The binder covered an exposed strand of its target, a UbiC transcription regulator-associated domain-containing protein from Streptomyces, along with neighboring hydrophobic side chains and the C-terminal tail. Structures and outcomes alike were computed, not measured, so the predicted effects on binding may be mistaken.

Target sequence: MRNSTPYTRDQGIGWSEYRLDKRFEKVRADAELAGLFECETGEWLLARHFVFHDNDQPTQMSTSYVRWSDVAGTPVADPINEPWPGGTQAQMASLGIRVTRVTESFTAGMPTQLEAATLRIGSGVPVLRYTRRHIADTGRIVEVAHSIVRRGDTTIVDFVIDLDD

Starting binder, a 79-residue miniprotein: SEPGLYRVLQVDVDIDMSDPEFADITIELKLRDEDGRIRRAEARFRPRKDDGGEIARIVSAAMALALLANRPVELRLDN

Predicted starting complex, target first:
Amino acid sequence: MRNSTPYTRDQGIGWSEYRLDKRFEKVRADAELAGLFECETGEWLLARHFVFHDNDQPTQMSTSYVRWSDVAGTPVADPINEPWPGGTQAQMASLGIRVTRVTESFTAGMPTQLEAATLRIGSGVPVLRYTRRHIADTGRIVEVAHSIVRRGDTTIVDFVIDLDD
Amino acid sequence: SEPGLYRVLQVDVDIDMSDPEFADITIELKLRDEDGRIRRAEARFRPRKDDGGEIARIVSAAMALALLANRPVELRLDN
């Protein structure tokens, strides 16, 4: 199973000056998160807020939610242990949770004012938004992440994809 | 198939590693055609779990489409 970051961290590209700002807090699941987790509204979650930087440029904001009951009292609940080698899948494995399925949903959208300020982009510059779920072998949804990735300027590219086998 | 211009509105990726030998990967696209109509397209892949290069290629294709979201892209869709 691939690492939860969009594309650069999974590719094993050597190094350089990455910085990770991190802030953890307990929250109650609102209706949206309860729907995504398939849990009751008001369930305690750990919200793990991250801002990723490459050479002092913020490139991605992410908020990862995990169920508090799964992580309380474990190293996963302590931000000192981030970044975690192997990402969320390895974190879940350390808790005895075997992740077998990942879903990701990507859209383009406009940043909020706070997001634009955090990513140092203009408010009219679209971002890539995605929501990821990690799903255990039991069918239990054990992580939901909302991420926003800074998009650079791109040339429109024509390409052909045969999507049927 | 003939290419057409579409705007990619949403890309959904489902990676299911439950099978002991194969990954079941589905990429679903929500598109808007030149007439403004919503279309959906789906591709399914079943690479071996130990073929990390093929899995990476499939996921990278989905990511490339997502990075072009809300921009015109030329796609060929099989009917």

At the outset, the binder's first strand and the following loop paired with target residues T100 to F106 through backbone hydrogen bonds. Its helix lay against target F106, F159 and I161. Each candidate made one substitution in the running best, initially this starting design.

## Candidate 1: I27L

I27L, in the binder's second strand, ranked better and became the running best. Neither side chain kept a contact with the target, but the binder repositioned. Its V13 and A62 gained contact with target F106, and M63 with L128, while V11 lost its packing against F106 and L67 its backbone hydrogen bond to R151. The benefit was probably indirect, perhaps from altered packing within the binder.

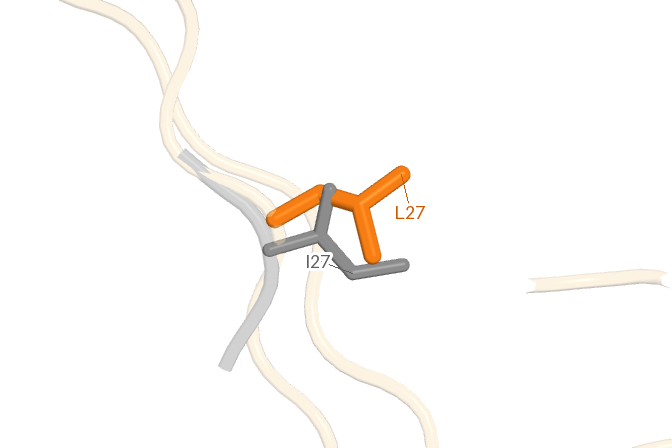
Binder substitution I27L, with the old side chain gray and the new one orange; target residues, blue in the close-ups, are too distant to appear here. Throughout, dashed lines are the polar contacts of just the one model drawn; only those that persist from model to model count as bonds in the text.

## Candidate 2: R40K

Making R40K in the third strand left the ranking about the same, and it was not kept. Arginine had only brushed target D165, and lysine made no lasting contact, so little seemed to be at stake.

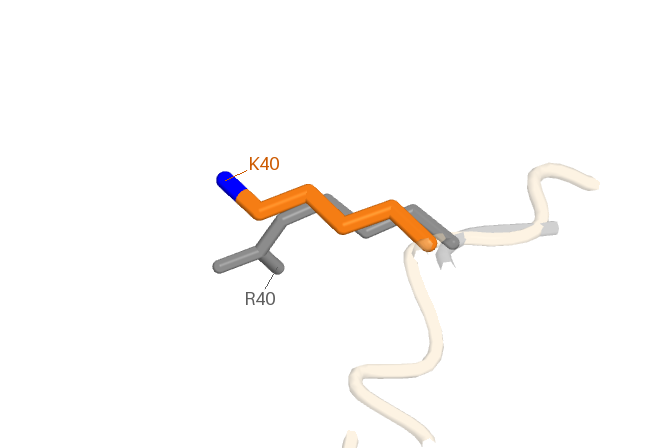
Binder substitution R40K, with no target residue near enough to draw.

## Candidate 3: L77T

L77T, in the fourth strand, ranked about level with the running best and was set aside. Leucine had rested against target L163. The smaller, polar threonine gave that up and the binder moved, suggesting that this hydrophobic contact was dispensable.

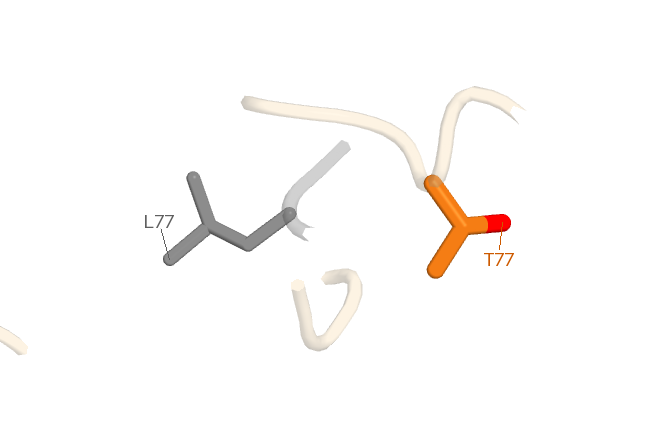
L77T, with the old binder overlaid on the new pose and no target residue within drawing range.

## Candidate 4: Q10F

With Q10F in the first strand, the candidate ranked far worse and was dropped. Glutamine had hydrogen-bonded to target S105 and lain against T107, whereas phenylalanine only grazed S105, F106 and T107. A rigid, nonpolar ring was probably a poor partner for these small hydroxyl-bearing side chains.

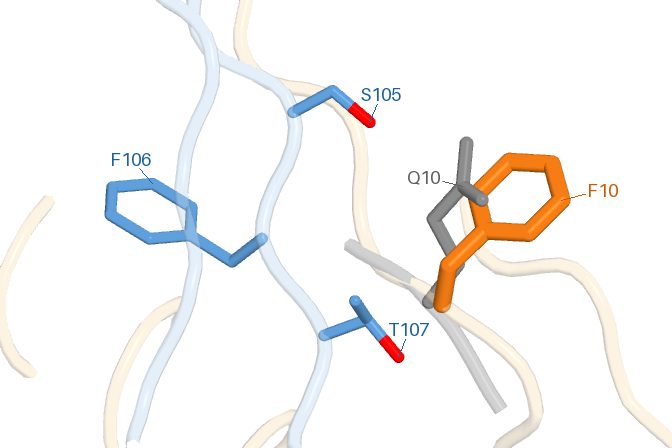
Q10F beside target S105, F106 and T107.

## Candidate 5: D16G

D16G, at the end of the first strand, made no real difference to the ranking and was not adopted. Aspartate had leaned on target R101, while glycine just skimmed T100, and binder D14 also lost its contact with T103. Neither lost contact appeared essential.

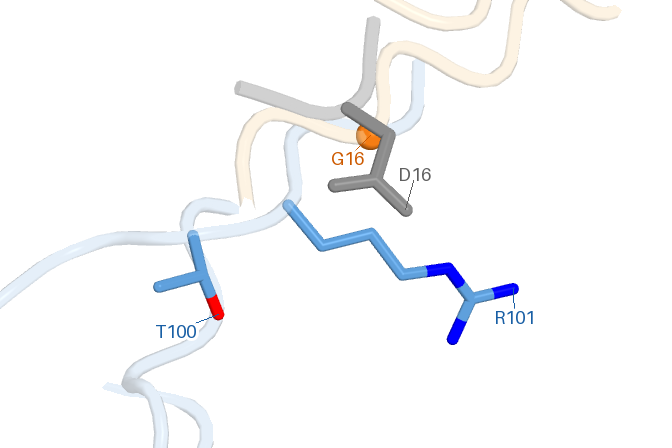
D16G near target T100 and R101.

## Candidate 6: A56R

The helix substitution A56R ranked better and joined I27L in the running best. Alanine had made no stable contact, but arginine formed a salt bridge with D10, near the target's N-terminus, and the binder adjusted its position. A long, positively charged side chain probably helped by reaching an acid that alanine could not.

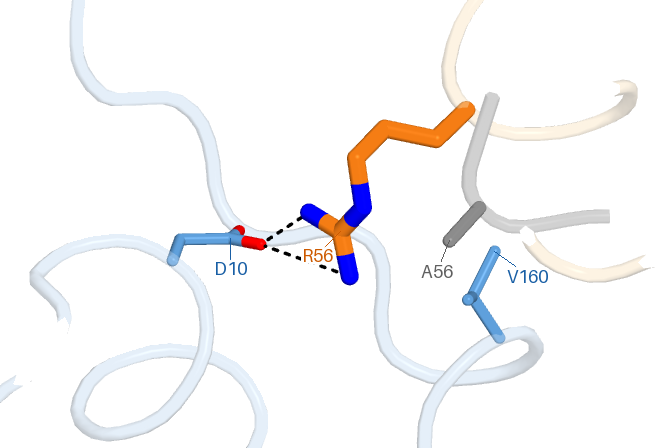
A56R with target D10 and V160.

## Candidate 7: R56K

At the same helix position, R56K ranked about the same, so arginine stayed. Lysine preserved the salt bridge to target D10, which suggested that charge and reach mattered more than arginine's particular shape.

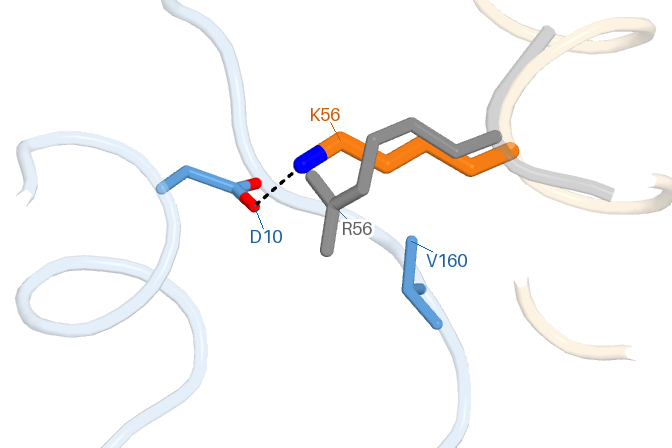
R56K alongside target D10 and V160.

## Candidate 8: V13G

V13G, in the middle of the first strand, ranked far worse and was discarded. Backbone hydrogen bonding to target E104 survived, but valine's contact with F106 vanished, the binder shifted, and its I15 left target F159. Glycine probably cost both hydrophobic cover for F106 and the stiffness that a β-branched residue gives a strand.

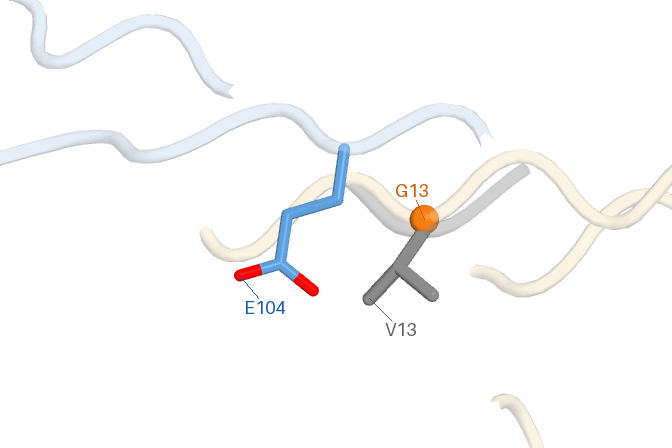
V13G and target E104, with the old binder superposed on the new pose.

## Candidate 9: I15F

Further along that strand, I15F ranked worse and was not retained. Both residues made backbone hydrogen bonds with target V102, but isoleucine lay against F159 and phenylalanine against V102 instead. The binder moved, and its D14 lost contact with target T103. The ring may have been too bulky for the space isoleucine filled.

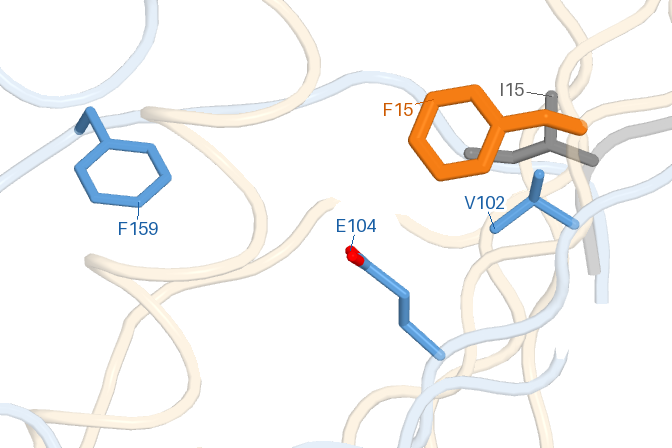
I15F among target V102, E104 and F159.

## Candidate 10: K49N

The ranking was essentially unchanged by K49N, a loop substitution that was not carried forward. Neither residue engaged the target consistently, yet the binder resettled. Its L29 met target L163, R39 formed a salt bridge with D165, and E42 made backbone hydrogen bonds with D164, while I15 lost F159. Extra contacts with the target's tail thus brought no net gain.

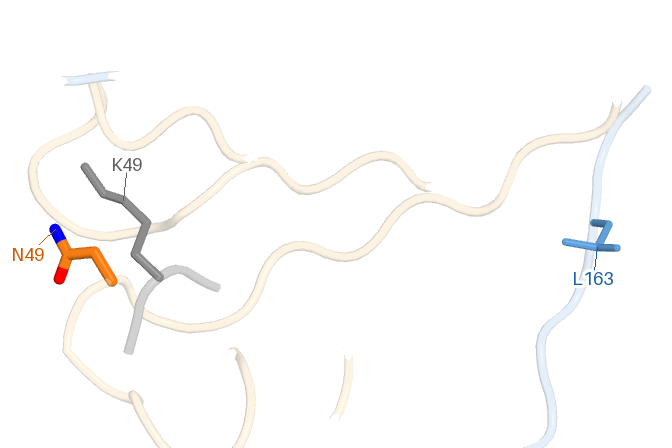
K49N, shown with target L163.

## Candidate 11: Q10T

Q10T, back in the first strand, ranked worse, and glutamine remained. In this comparison both side chains simply rested against target T107. The binder shifted, gaining backbone pairing between its E42 and target D164 and losing the contact of I15 with F159. The local contacts did not explain the decline, though both this and Q10F would fit a preference for a long, flexible polar residue.

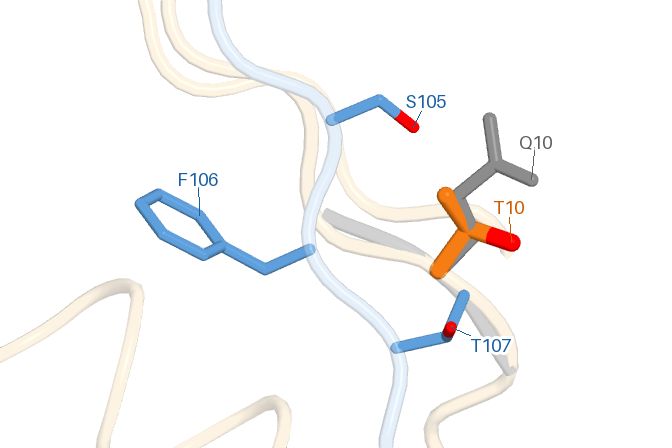
Q10T with target S105, F106 and T107, the old binder overlaid on the new pose.

## Candidate 12: L9F

Next door, L9F ranked on a par with the running best and was left out. Leucine and phenylalanine each made only glancing contact with target T107, so the larger ring apparently found nothing more to use.

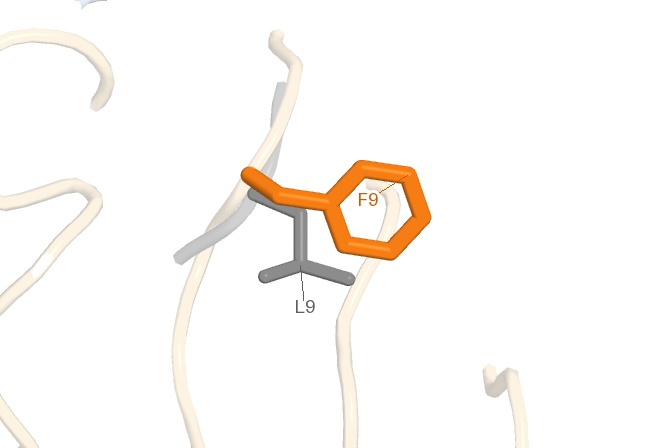
Binder substitution L9F, with no target residue close enough to show.

## Candidate 13: D14R

The first-strand substitution D14R ranked far worse and was rejected. Aspartate had formed a salt bridge with target R101 and sat against T103. With arginine, the complex could not be modelled reliably, so its contacts were unknown. Repulsion from R101 was a plausible cause.

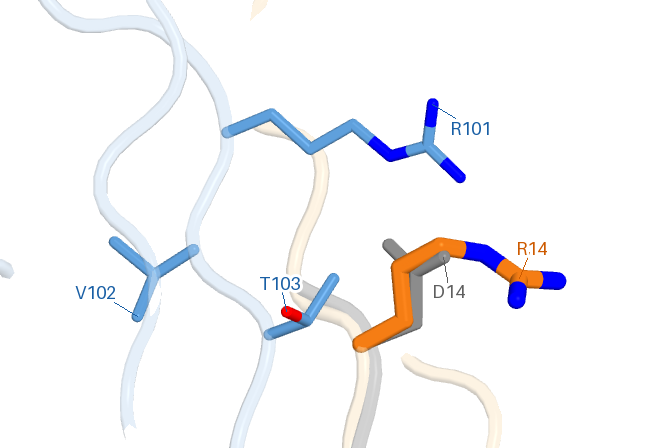
D14R placed on the earlier design's pose, beside target R101, V102 and T103.

## Candidate 14: D14H

At the same position, D14H ranked worse and was also dropped. Histidine kept the contact with target T103 but lost the salt bridge to R101, and the binder moved. Since histidine is mostly neutral, the two results suggested that removing the negative charge was costly and reversing it more so.

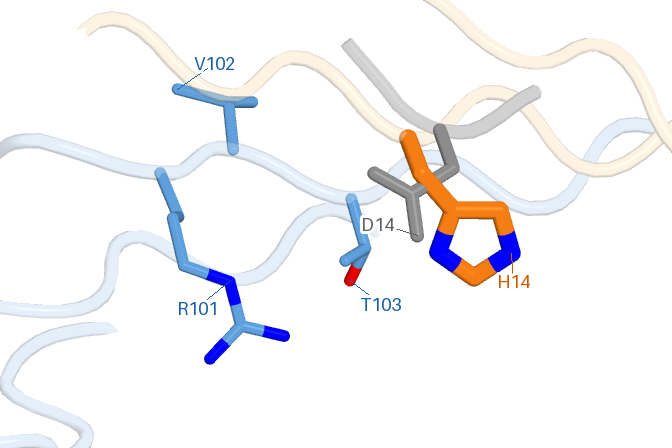
D14H next to target R101, V102 and T103.

## Candidate 15: D16E

D16E, at the strand's end, ranked much the same, leaving the running best unchanged. Glutamate lay against target R101 as aspartate had. In a shifted arrangement, binder D78 gained backbone hydrogen bonds to target L163 and D165, while I15 lost F159. Together with D16G, this pointed to a tolerant position.

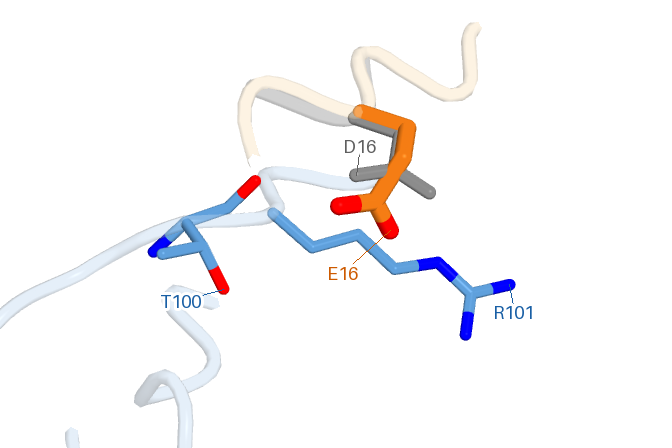
D16E with target T100 and R101, the old binder superposed on the new pose.

## Candidate 16: D12P

Placing D12P within the first strand gave a candidate that ranked far worse and was discarded. Aspartate had hydrogen-bonded to target S105 and nestled against it, but proline scarcely reached E104 or S105. As the binder moved, D14 lost target T103 and I15 lost F159, although L29 gained L163 and A66 gained T107. Proline probably distorted the paired strand as well as removing a polar contact.

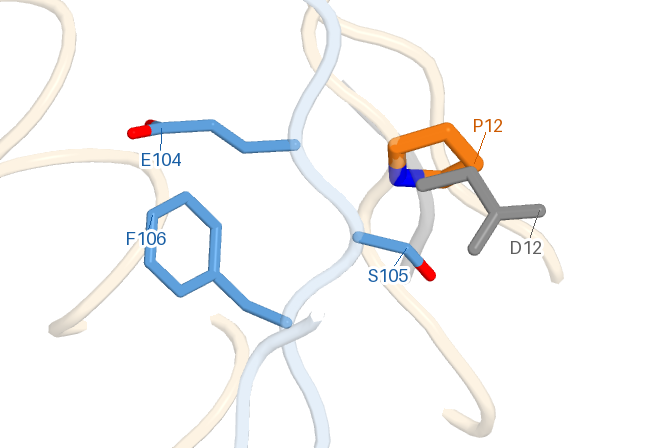
D12P opposite target E104, S105 and F106.

## Candidate 17: A69G

A69G, in the loop after the helix, ranked better and entered the running best alongside I27L and A56R. Alanine had only skimmed target A108, and glycine held no contact. The binder repositioned, bringing its L65 against target I161 and taking I15 off F159. Glycine may have eased the turn out of the helix, but the contacts alone did not settle the cause.

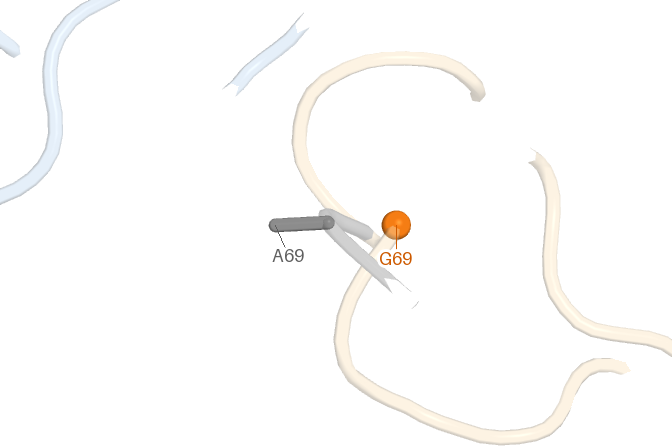
A69G, with the old binder overlaid on the new pose and no target residue near enough to appear.

## Candidate 18: D14E

In the first strand, D14E ranked about the same, so aspartate was retained. Glutamate kept both the salt bridge to target R101 and the contact with T103. Set beside histidine and arginine, it suggested that negative charge mattered here more than exact length.

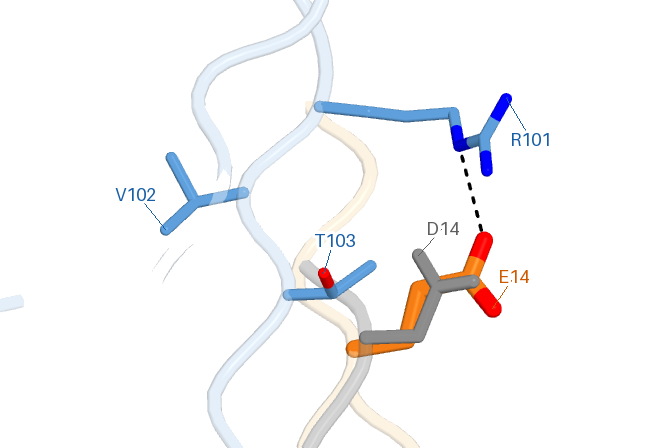
D14E facing target R101, V102 and T103.

## The design and its target

The best design overall carried I27L, A56R and A69G. It ranked far better than the start, and its interface was predicted with confidence.

Final binder sequence: SEPGLYRVLQVDVDIDMSDPEFADITLELKLRDEDGRIRRAEARFRPRKDDGGEIRRIVSAAMALALLGNRPVELRLDN

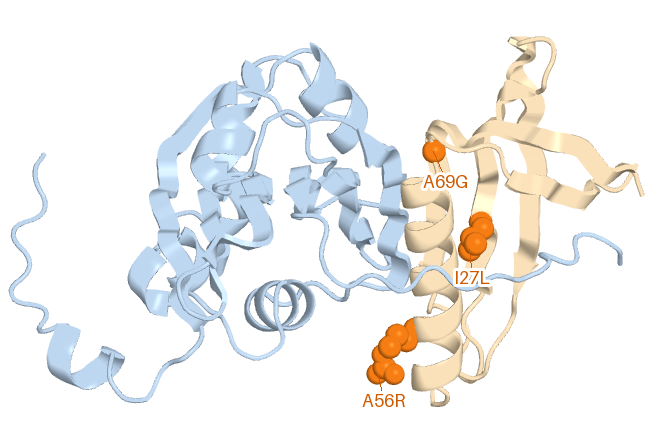
The whole final complex, with the target pale blue, the binder pale orange and the side chains that differ from the start as orange spheres.

The predictions favored an intact binder strand paired with target T100 to F106. Along it, they preferred glutamine at binder position 10, near target S105 and T107; a hydrogen-bonding residue such as aspartate at 12, facing S105; valine at 13, against F106; an acid at 14, for R101; and isoleucine over phenylalanine at 15.

On the helix, nonpolar binder residues A61, A62, M63 and L65 to L68 covered target F106, L128, I156, F159 and I161, though none was varied. Arginine or lysine at binder position 56 was favored, apparently for reaching target D10, although that salt bridge was not among the final model's contacts. Leucine at 27 and glycine at 69 seemed to help indirectly.

Binder positions 9, 16, 40, 49 and 77 tolerated the substitutions tried, and extra contacts with the target's tail earned no clear advantage. Above all, the predictions argued against phenylalanine at binder position 10, proline at 12, glycine at 13 and a positive charge at 14.